Q: The target is an antibiotic biosynthesis monooxygenase from the FCB group: MFVFISHLTVPPADHADLERHFRERSGLVDDFPGFLYLQLLRPQAGGATHTFLTAWESREAFRRYMRSREHAVSHAREPGEIMGRTEVRHEAYEVLMDSRRPAAWMP

The starting binder is a nanobody, numbered sequentially along its chain: EVQLVESGGGLVQPGGSLTLSCAASGFTFDNLSMAWYRQAPGKKRELVAYISAEGYPGYMKSVKGRFTISRDNAKNSVYLQMNSLRAEDTAVYYCAAFDYDTFNYYWGQGTLVTVSS

Modelled complex:
């Protein structure tokens, strides 16, 4: 199981536009082979950075999506102006434990 | 070492055309998605066009139908054909790459496009 995290930073005045961008997402990833789920996380306590988390069956499933037509279409179809103004940092993780899969710890 | 080098910027009249080029060196080019970003004076940088390693393109709304992104893997290069240029297209244009293995972004130094009425 693989998790890819995007840290999305915009000025506070743009938070509503950023959140609307994701609320109006195409949803093409939802049925992509090996996709599990996604979350958009709003910062608390006056933080400036949103977190966009995607979960995948494998690193290779994520790589196939990032190279796919579905990903490219989603990029073009969404209001790209806010994403172009967003500072983005990425992190990638192998999942060692998921409480919804109690036997999944040991790789 | 890795490097992205833009070229093709310049002064053009409204309604004119320009082709931007970006040469990538030190990469496994087949493993990159490529993009063009722009930054107008006093504005934030914005995505203009994107192309996956397989050649699937995407465009921001305001350039769709006027701009075309393409890649030539044999030359390790990405291009932006800009047609029907408008004053609002005036910006510094940046080549960017995303590496699917390292998850790193890389940036060129930019090339200036001026559309003067």
């Amino acid at each position: 199981m693989f998790v890819f995290i995007s840290h999305l930073t915009v000025p506070p005045a743009d938070h509503a536009d950023l959140e609307r961008h994701f609320r109006e997402r195409s949803g093409l990833v939802d049925d992509f082979p090996g996709f599990l789920y996604l979350q958009l996380l709003r910062p608390q306590a006056g933080g400036a950075t949103h977190t966009f988390l995607t979960a995948w069956e494998s690193r290779e499933a994520f790589r196939r999506y990032m190279r796919s037509r579905e990903h490219a279409v989603s990029h073009a179809r969404e209001p790209g102006e806010i994403m172009g103004r967003t500072e983005v940092r990425h992190e990638a993780y192998e999942v060692l434990m998921d409480s919804r899969r109690p036997a999944a710890w040991m790789p | 070492e890795v490097q992205l080098v833009e070229s093709g910027g310049g002064l053009v009249q409204p309604g004119g055309s320009l082709t931007l080029s970006c040469a990538a060196s030190g990469f496994t080019f087949d493993n990159l998605s490529m993009a063009w970003y722009r930054q107008a004076p006093g504005k934030k940088r914005e995505l203009v066009a994107y192309i996956s390693a397989e050649g699937y393109p995407g465009y921001m709304k305001s350039v769709k139908g006027r701009f075309t992104i393409s890649r030539d893997n044999a030359k390790n290069s990405v291009y932006l054909q800009m047609n029907s240029l408008r004053a609002e297209d005036t910006a510094v244009y940046y080549c960017a790459a995303f590496d699917y293995d390292t998850f790193n972004y890389y940036w060129g130094q930019g090339t200036l496009v001026t559309v003067s009425s």

A: All structures and changes in binding here are predictions, not measurements.

Q: What do the binder mutations Y100D and F103D do?

A: They are predicted to diminish binding. In CDR3, Y100 lies against target M66 and R67 and hydrogen-bonds to the M66 backbone, while F103 nestles among target F2, F4, R59, F62 and A92. With the aspartates, no reliable pose emerges, plausibly because small, charged groups replace rings on largely hydrophobic surfaces.

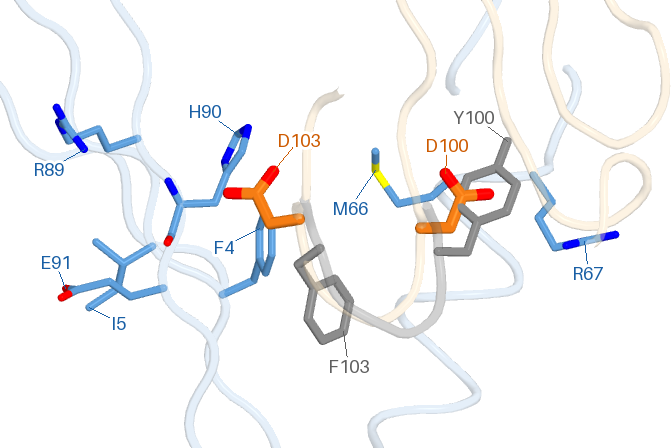
Y100D and F103D are overlaid on the earlier pose near target F4, M66 and R67, with old side chains gray, new ones orange and target residues blue. Each close-up shows one of several predicted models, with close polar atoms joined by dashes; the text counts only contacts that most of the models share.

Q: What about E54W with G58M, in CDR2?

A: This pair is predicted to diminish binding too. Binder E54 forms a salt bridge with target R67, and G58 grazes target A76. The candidate cannot be placed with confidence, so lost charge and added bulk both remain possible causes.

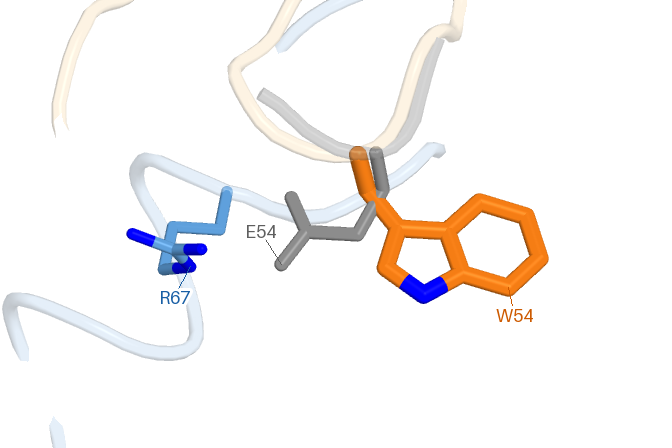
E54W is overlaid on the earlier pose beside target R67.

Q: And F103Y alone?

A: It is predicted to boost binding, and this candidate becomes the incumbent, the design that further mutations build on. The ring gives up target F2 but stays against F4, F62 and A92, and the residue now hydrogen-bonds to R59. Tyrosine seems to suit a hydrophobic pocket with a polar rim.

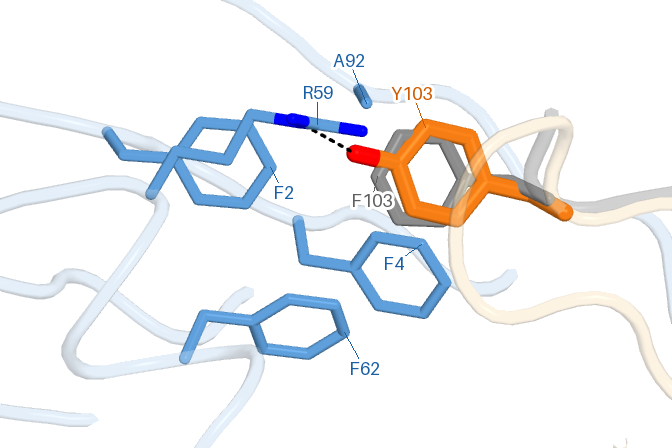
F103Y is shown among target F2, F4, R59, F62 and A92.

Q: How does P57L with F98V fare?

A: The pair is predicted to diminish binding sharply. In the incumbent, P57 in CDR2 skims target A72, and F98 in CDR3 rests on target M66. The candidate has no dependable pose. Losing either proline's rigidity or phenylalanine's reach could be responsible.

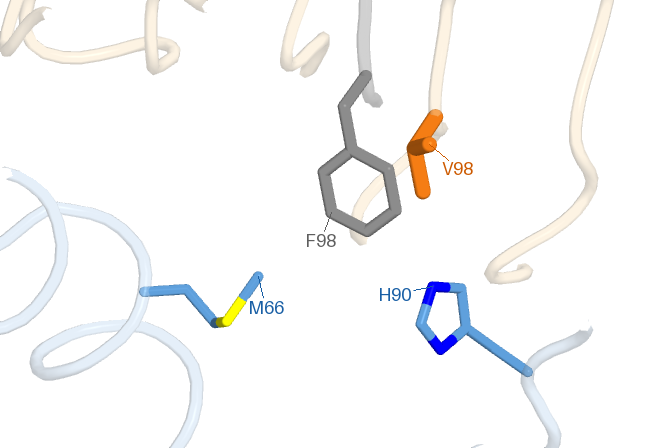
F98V is shown near target M66 and H90.

Q: What happens with S33N, in CDR1?

A: It is predicted to diminish binding. The serine has no consistent target contact, whereas asparagine brushes target M66 and H71, and binder F98 gains contact with target F4. These contacts do not explain the decline.

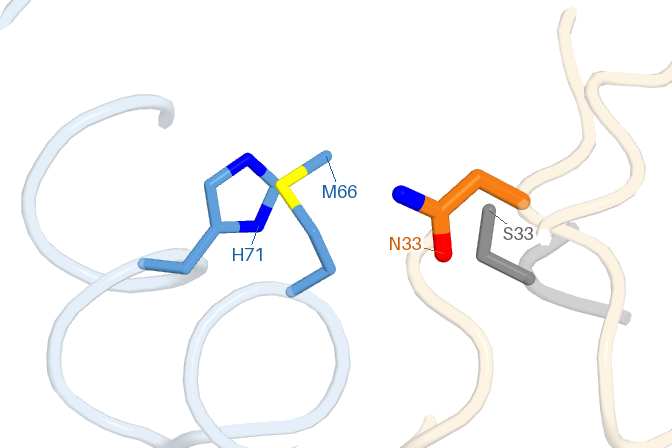
S33N is shown beside target M66 and H71.

Q: And S52Y together with E54P?

A: Together they are predicted to diminish binding. Binder position 52 leaves target R67 for H71, A72 and H75, while P54 touches R67 without the salt bridge. The pose shifts, separating binder Y50 from target H71 and binder K44 from target R85. The new ring may be competing for Y50's place.

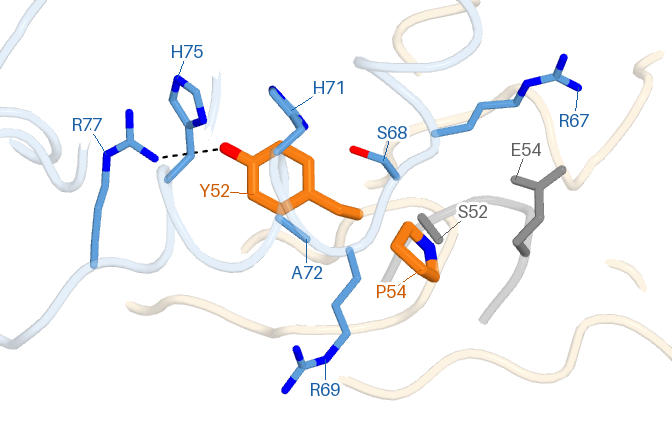
S52Y and E54P are shown with target R67, H71, A72 and H75.

Q: What does E54Q do by itself?

A: It is predicted to diminish binding greatly. Glutamine is about glutamate's size but cannot form its salt bridge to target R67, and no trustworthy pose results. This suggests that R67 needs an acidic partner, which in this incumbent is E54.

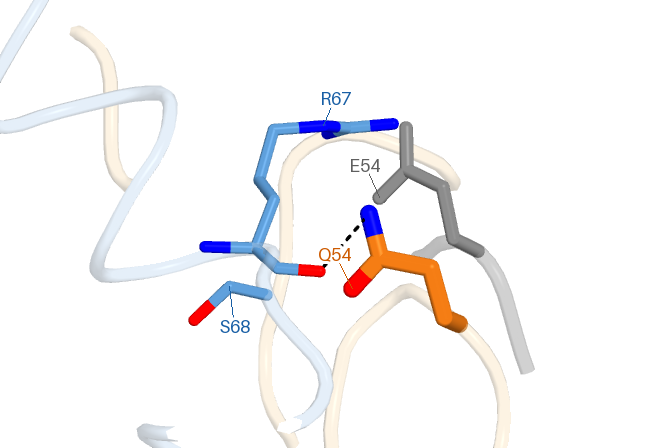
E54Q is shown near target R67 and S68.

Q: What about Y50N with Y103D?

A: These mutations are predicted to diminish binding severely. Y50 in CDR2 covers target H71, A72 and H75 and hydrogen-bonds to H71, while binder Y103 fills the pocket by target F4 and F62. Shrinking both probably removes much buried surface, though the candidate has no reliable pose to inspect.

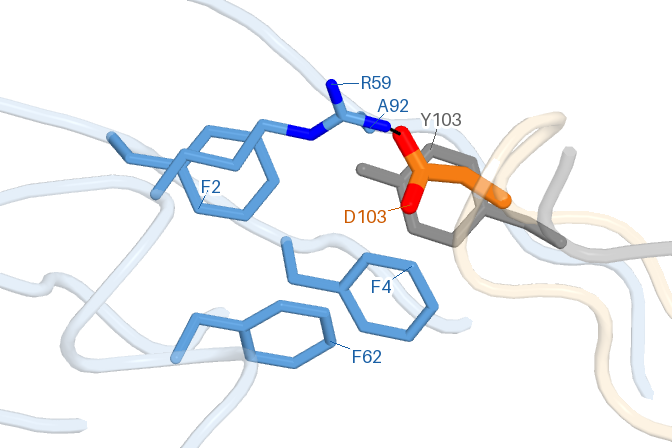
Y103D is shown among target F2, F4, R59, F62 and A92.

Q: How do D30S and Y103F compare with the incumbent?

A: They are predicted to diminish binding. Position 30 in CDR1 keeps its backbone hydrogen bond to target R67, but F103 sits in the pocket without one to target R59. Hydrogen bonds from binder N31 to target R63 and binder Y50 to target H71 also disappear, as does binder K44's contact with target R85.

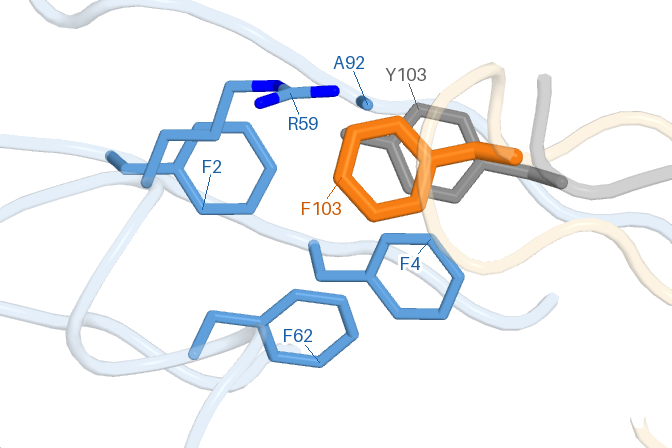
Y103F is shown with target F2, F4, R59, F62 and A92.

Q: And if Y103F is paired with P57A?

A: Binding is predicted to stay about the same. Binder position 57 trades a faint contact with target A72 for one with A76, and F103 again loses the bond to target R59 while reaching F2. The hydroxyl's advantage may depend on context, or alanine may offset its loss. The incumbent keeps P57 and Y103.

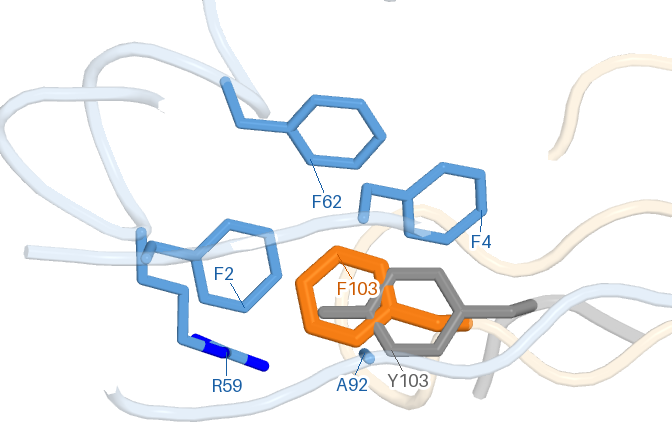
Y103F is drawn amid target F2, F4, R59, F62 and A92.

Q: What comes of G58H with Y103H?

A: This combination is predicted to diminish binding markedly. Binder G58 lies just within reach of target A72 and A76, where histidine may be too large. At binder position 103, histidine offers target F4 and F62 a smaller, more polar ring. Without a credible pose, both explanations are tentative.

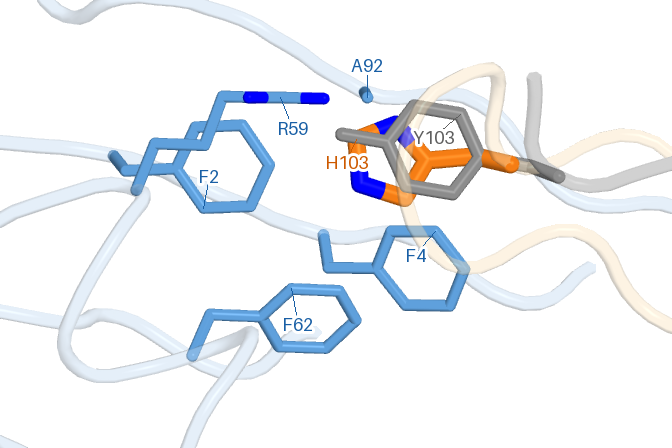
Y103H is shown among target F2, F4, R59, F62 and A92.

Q: What about Y56S, in CDR2?

A: It is predicted to diminish binding. The tyrosine leans on target S68 and R69, whereas serine makes no lasting contact and the binder adopts a different pose. The large side chain may help set the binder's orientation.

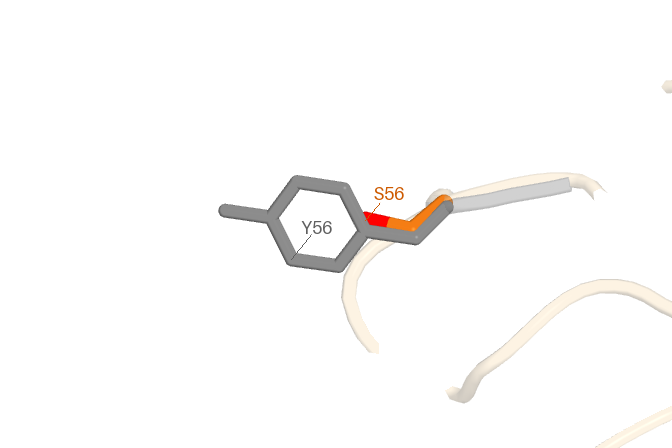
Y56S is shown with the old binder overlaid on the new pose.

Q: And G58A with Y105N?

A: These are predicted to boost binding, and both enter the incumbent. A58 settles against target A72, which glycine only grazed, and N105 in CDR3 turns a glancing contact with target H90 into a hydrogen bond. Binder Y37 and F98 also gain contacts with target G84 and F4, respectively. Either mutation could account for the gain.

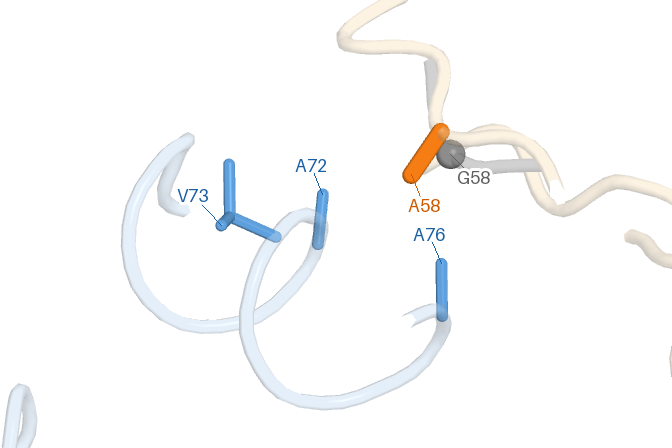
G58A is shown beside target A72, V73 and A76.

Q: How does Y100Q with N105M fare?

A: The candidate is predicted to diminish binding. Q100 only skims target R59, R63, M66 and R67, losing the ring's close fit and the hydrogen bond to the M66 backbone. M105 loses the bond to target H90, and binder Y37 leaves target G84. Both flexible replacements appear to fit more loosely.

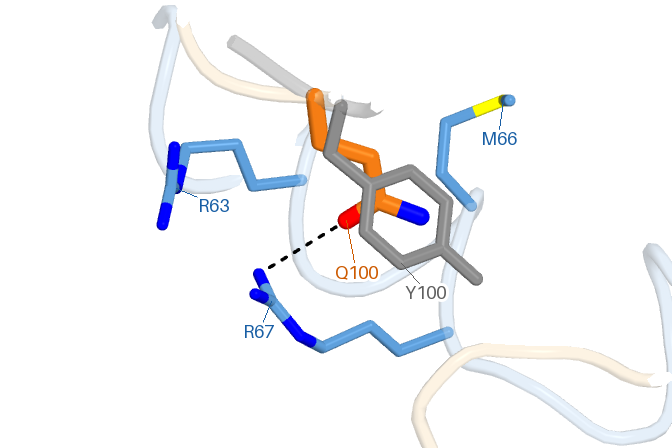
Y100Q is shown with target R63, M66 and R67.

Q: What does Y103L do?

A: Leucine here is predicted to diminish binding. It touches target F2 and F4 but loses F62, A92 and the hydrogen bond to R59. Although binder D101 gains a backbone bond to target R59, other contacts lapse, including binder A58 with target A72. Hydrophobicity alone seems insufficient for this pocket.

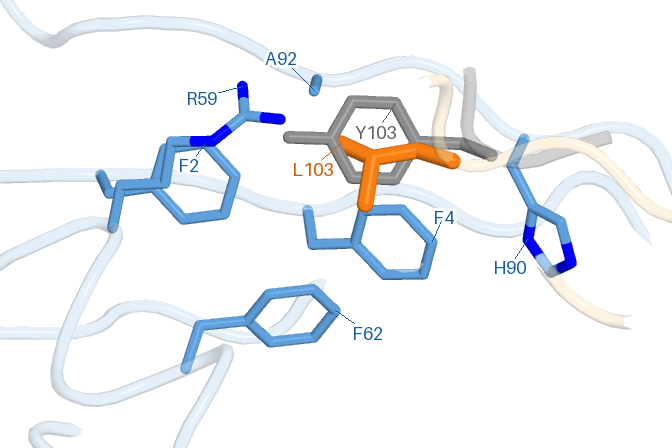
Y103L is shown among target F2, F4, R59, F62 and A92.

Q: And Y50S?

A: That mutation is predicted to diminish binding. Serine keeps none of the tyrosine's contacts with target H71, A72 and H75. Binder L47, F98 and Y100 lose interactions too, suggesting that this ring steadies the wider interface.

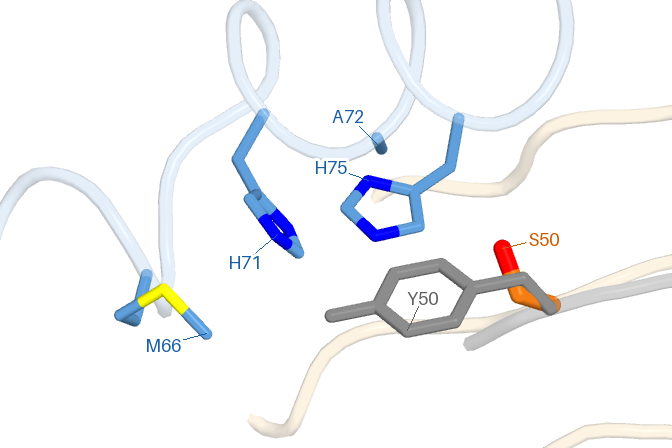
Y50S is shown near target H71, A72 and H75.

Q: What about S52T with E54G?

A: The pair is predicted to boost binding and is carried forward. T52 retains serine's contact with target R67, adds a hydrogen bond to its backbone and reaches A72. G54 gives up the salt bridge, but binder D30 now forms one with R67, which may explain why the glutamate becomes dispensable. Binder A53 also meets target R67, and binder M60 meets target A76. The two mutations' contributions cannot be separated.

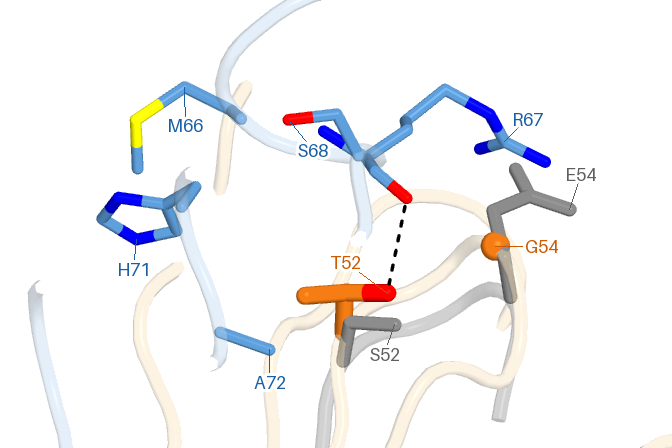
S52T and E54G are shown with target R67, S68 and A72.

Q: What happens with N31T and S33N together?

A: They are predicted to boost binding, giving a new incumbent. T31 loses asparagine's hydrogen bond to target R63, while N33 bonds to the backbone of target M66, a residue that serine only brushed. Binder Y100 releases its bonds to that backbone and to target R59, instead lying against target R63 and hydrogen-bonding to R67. Since S33N alone was unfavorable earlier, its effect probably depends on T31 or the intervening mutations.

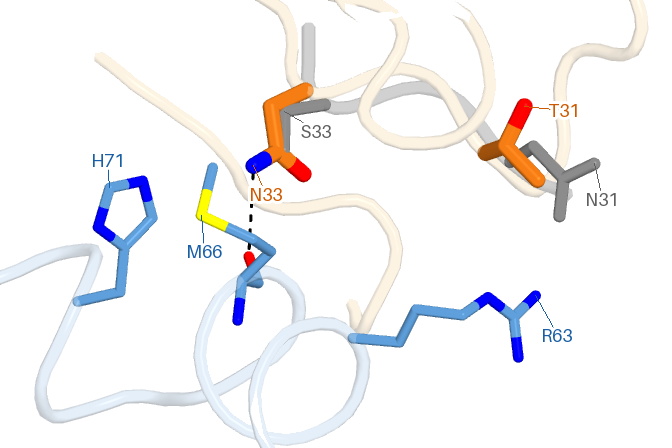
N31T and S33N are shown with target R63, M66 and H71.

Q: And Y56L with P57M?

A: They are predicted to diminish binding. L56 still rests on target S68 and R69, and M57, like proline, grazes target A72. However, binder D30 loses its salt bridge to target R67, binder A53 leaves R67, and binder M60 leaves target A76. A change in CDR2's shape could be the cause.

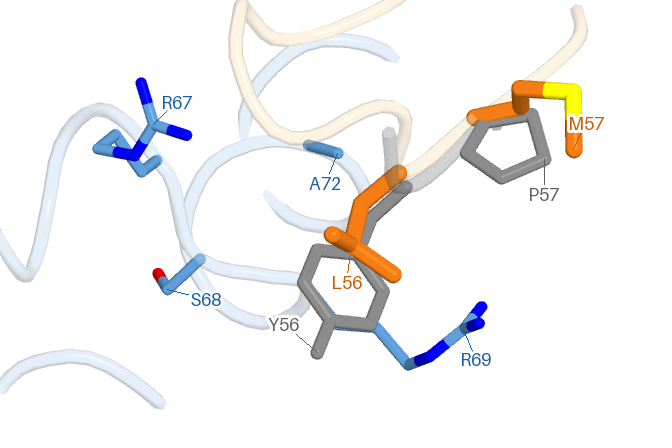
Y56L and P57M are shown near target R67, S68, R69 and A72.

Q: Which design is best overall?

A: The incumbent carrying N31T, S33N, S52T, E54G, G58A, F103Y and Y105N has a confidently modelled interface and is predicted to bind far better than the start: EVQLVESGGGLVQPGGSLTLSCAASGFTFDTLNMAWYRQAPGKKRELVAYITAGGYPAYMKSVKGRFTISRDNAKNSVYLQMNSLRAEDTAVYYCAAFDYDTYNNYWGQGTLVTVSS

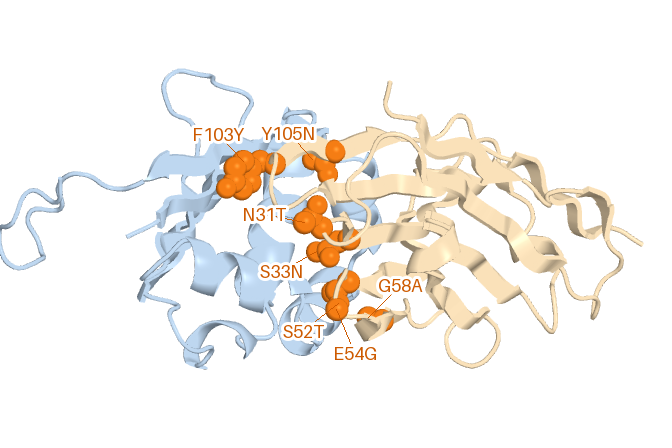
The final complex is shown with the target pale blue, the binder pale orange and side chains that differ from the start as orange spheres.

Q: What does this target want from a binder?

A: The predictions favor aromatic anchors that can also hydrogen-bond: binder Y103 in the pocket of target F2, F4, F62 and A92, bonded to R59; binder Y50 on target H71, A72 and H75; and binder Y100 across target R63, M66 and R67. Binder F98 adds a ring by target F4 and M66, as does binder Y56 by target S68 and R69.

They also favor acidic partners for the target's arginines, with binder D101 serving R59 and R63, and binder E54 or D30 serving R67. Compact residues fill in around these: binder A58 against target A72, binder T52 and N33 bonding to the target backbone, and binder N105 bonding to target H90, though each of these arrived with a second mutation.

The predictions argue against shrinking the aromatic anchors, putting aspartate in the hydrophobic pocket or leaving target R67 without a countercharge. Less certainly, since the evidence comes from paired mutations, they disfavor bulky side chains at binder positions 52, 57 and 58.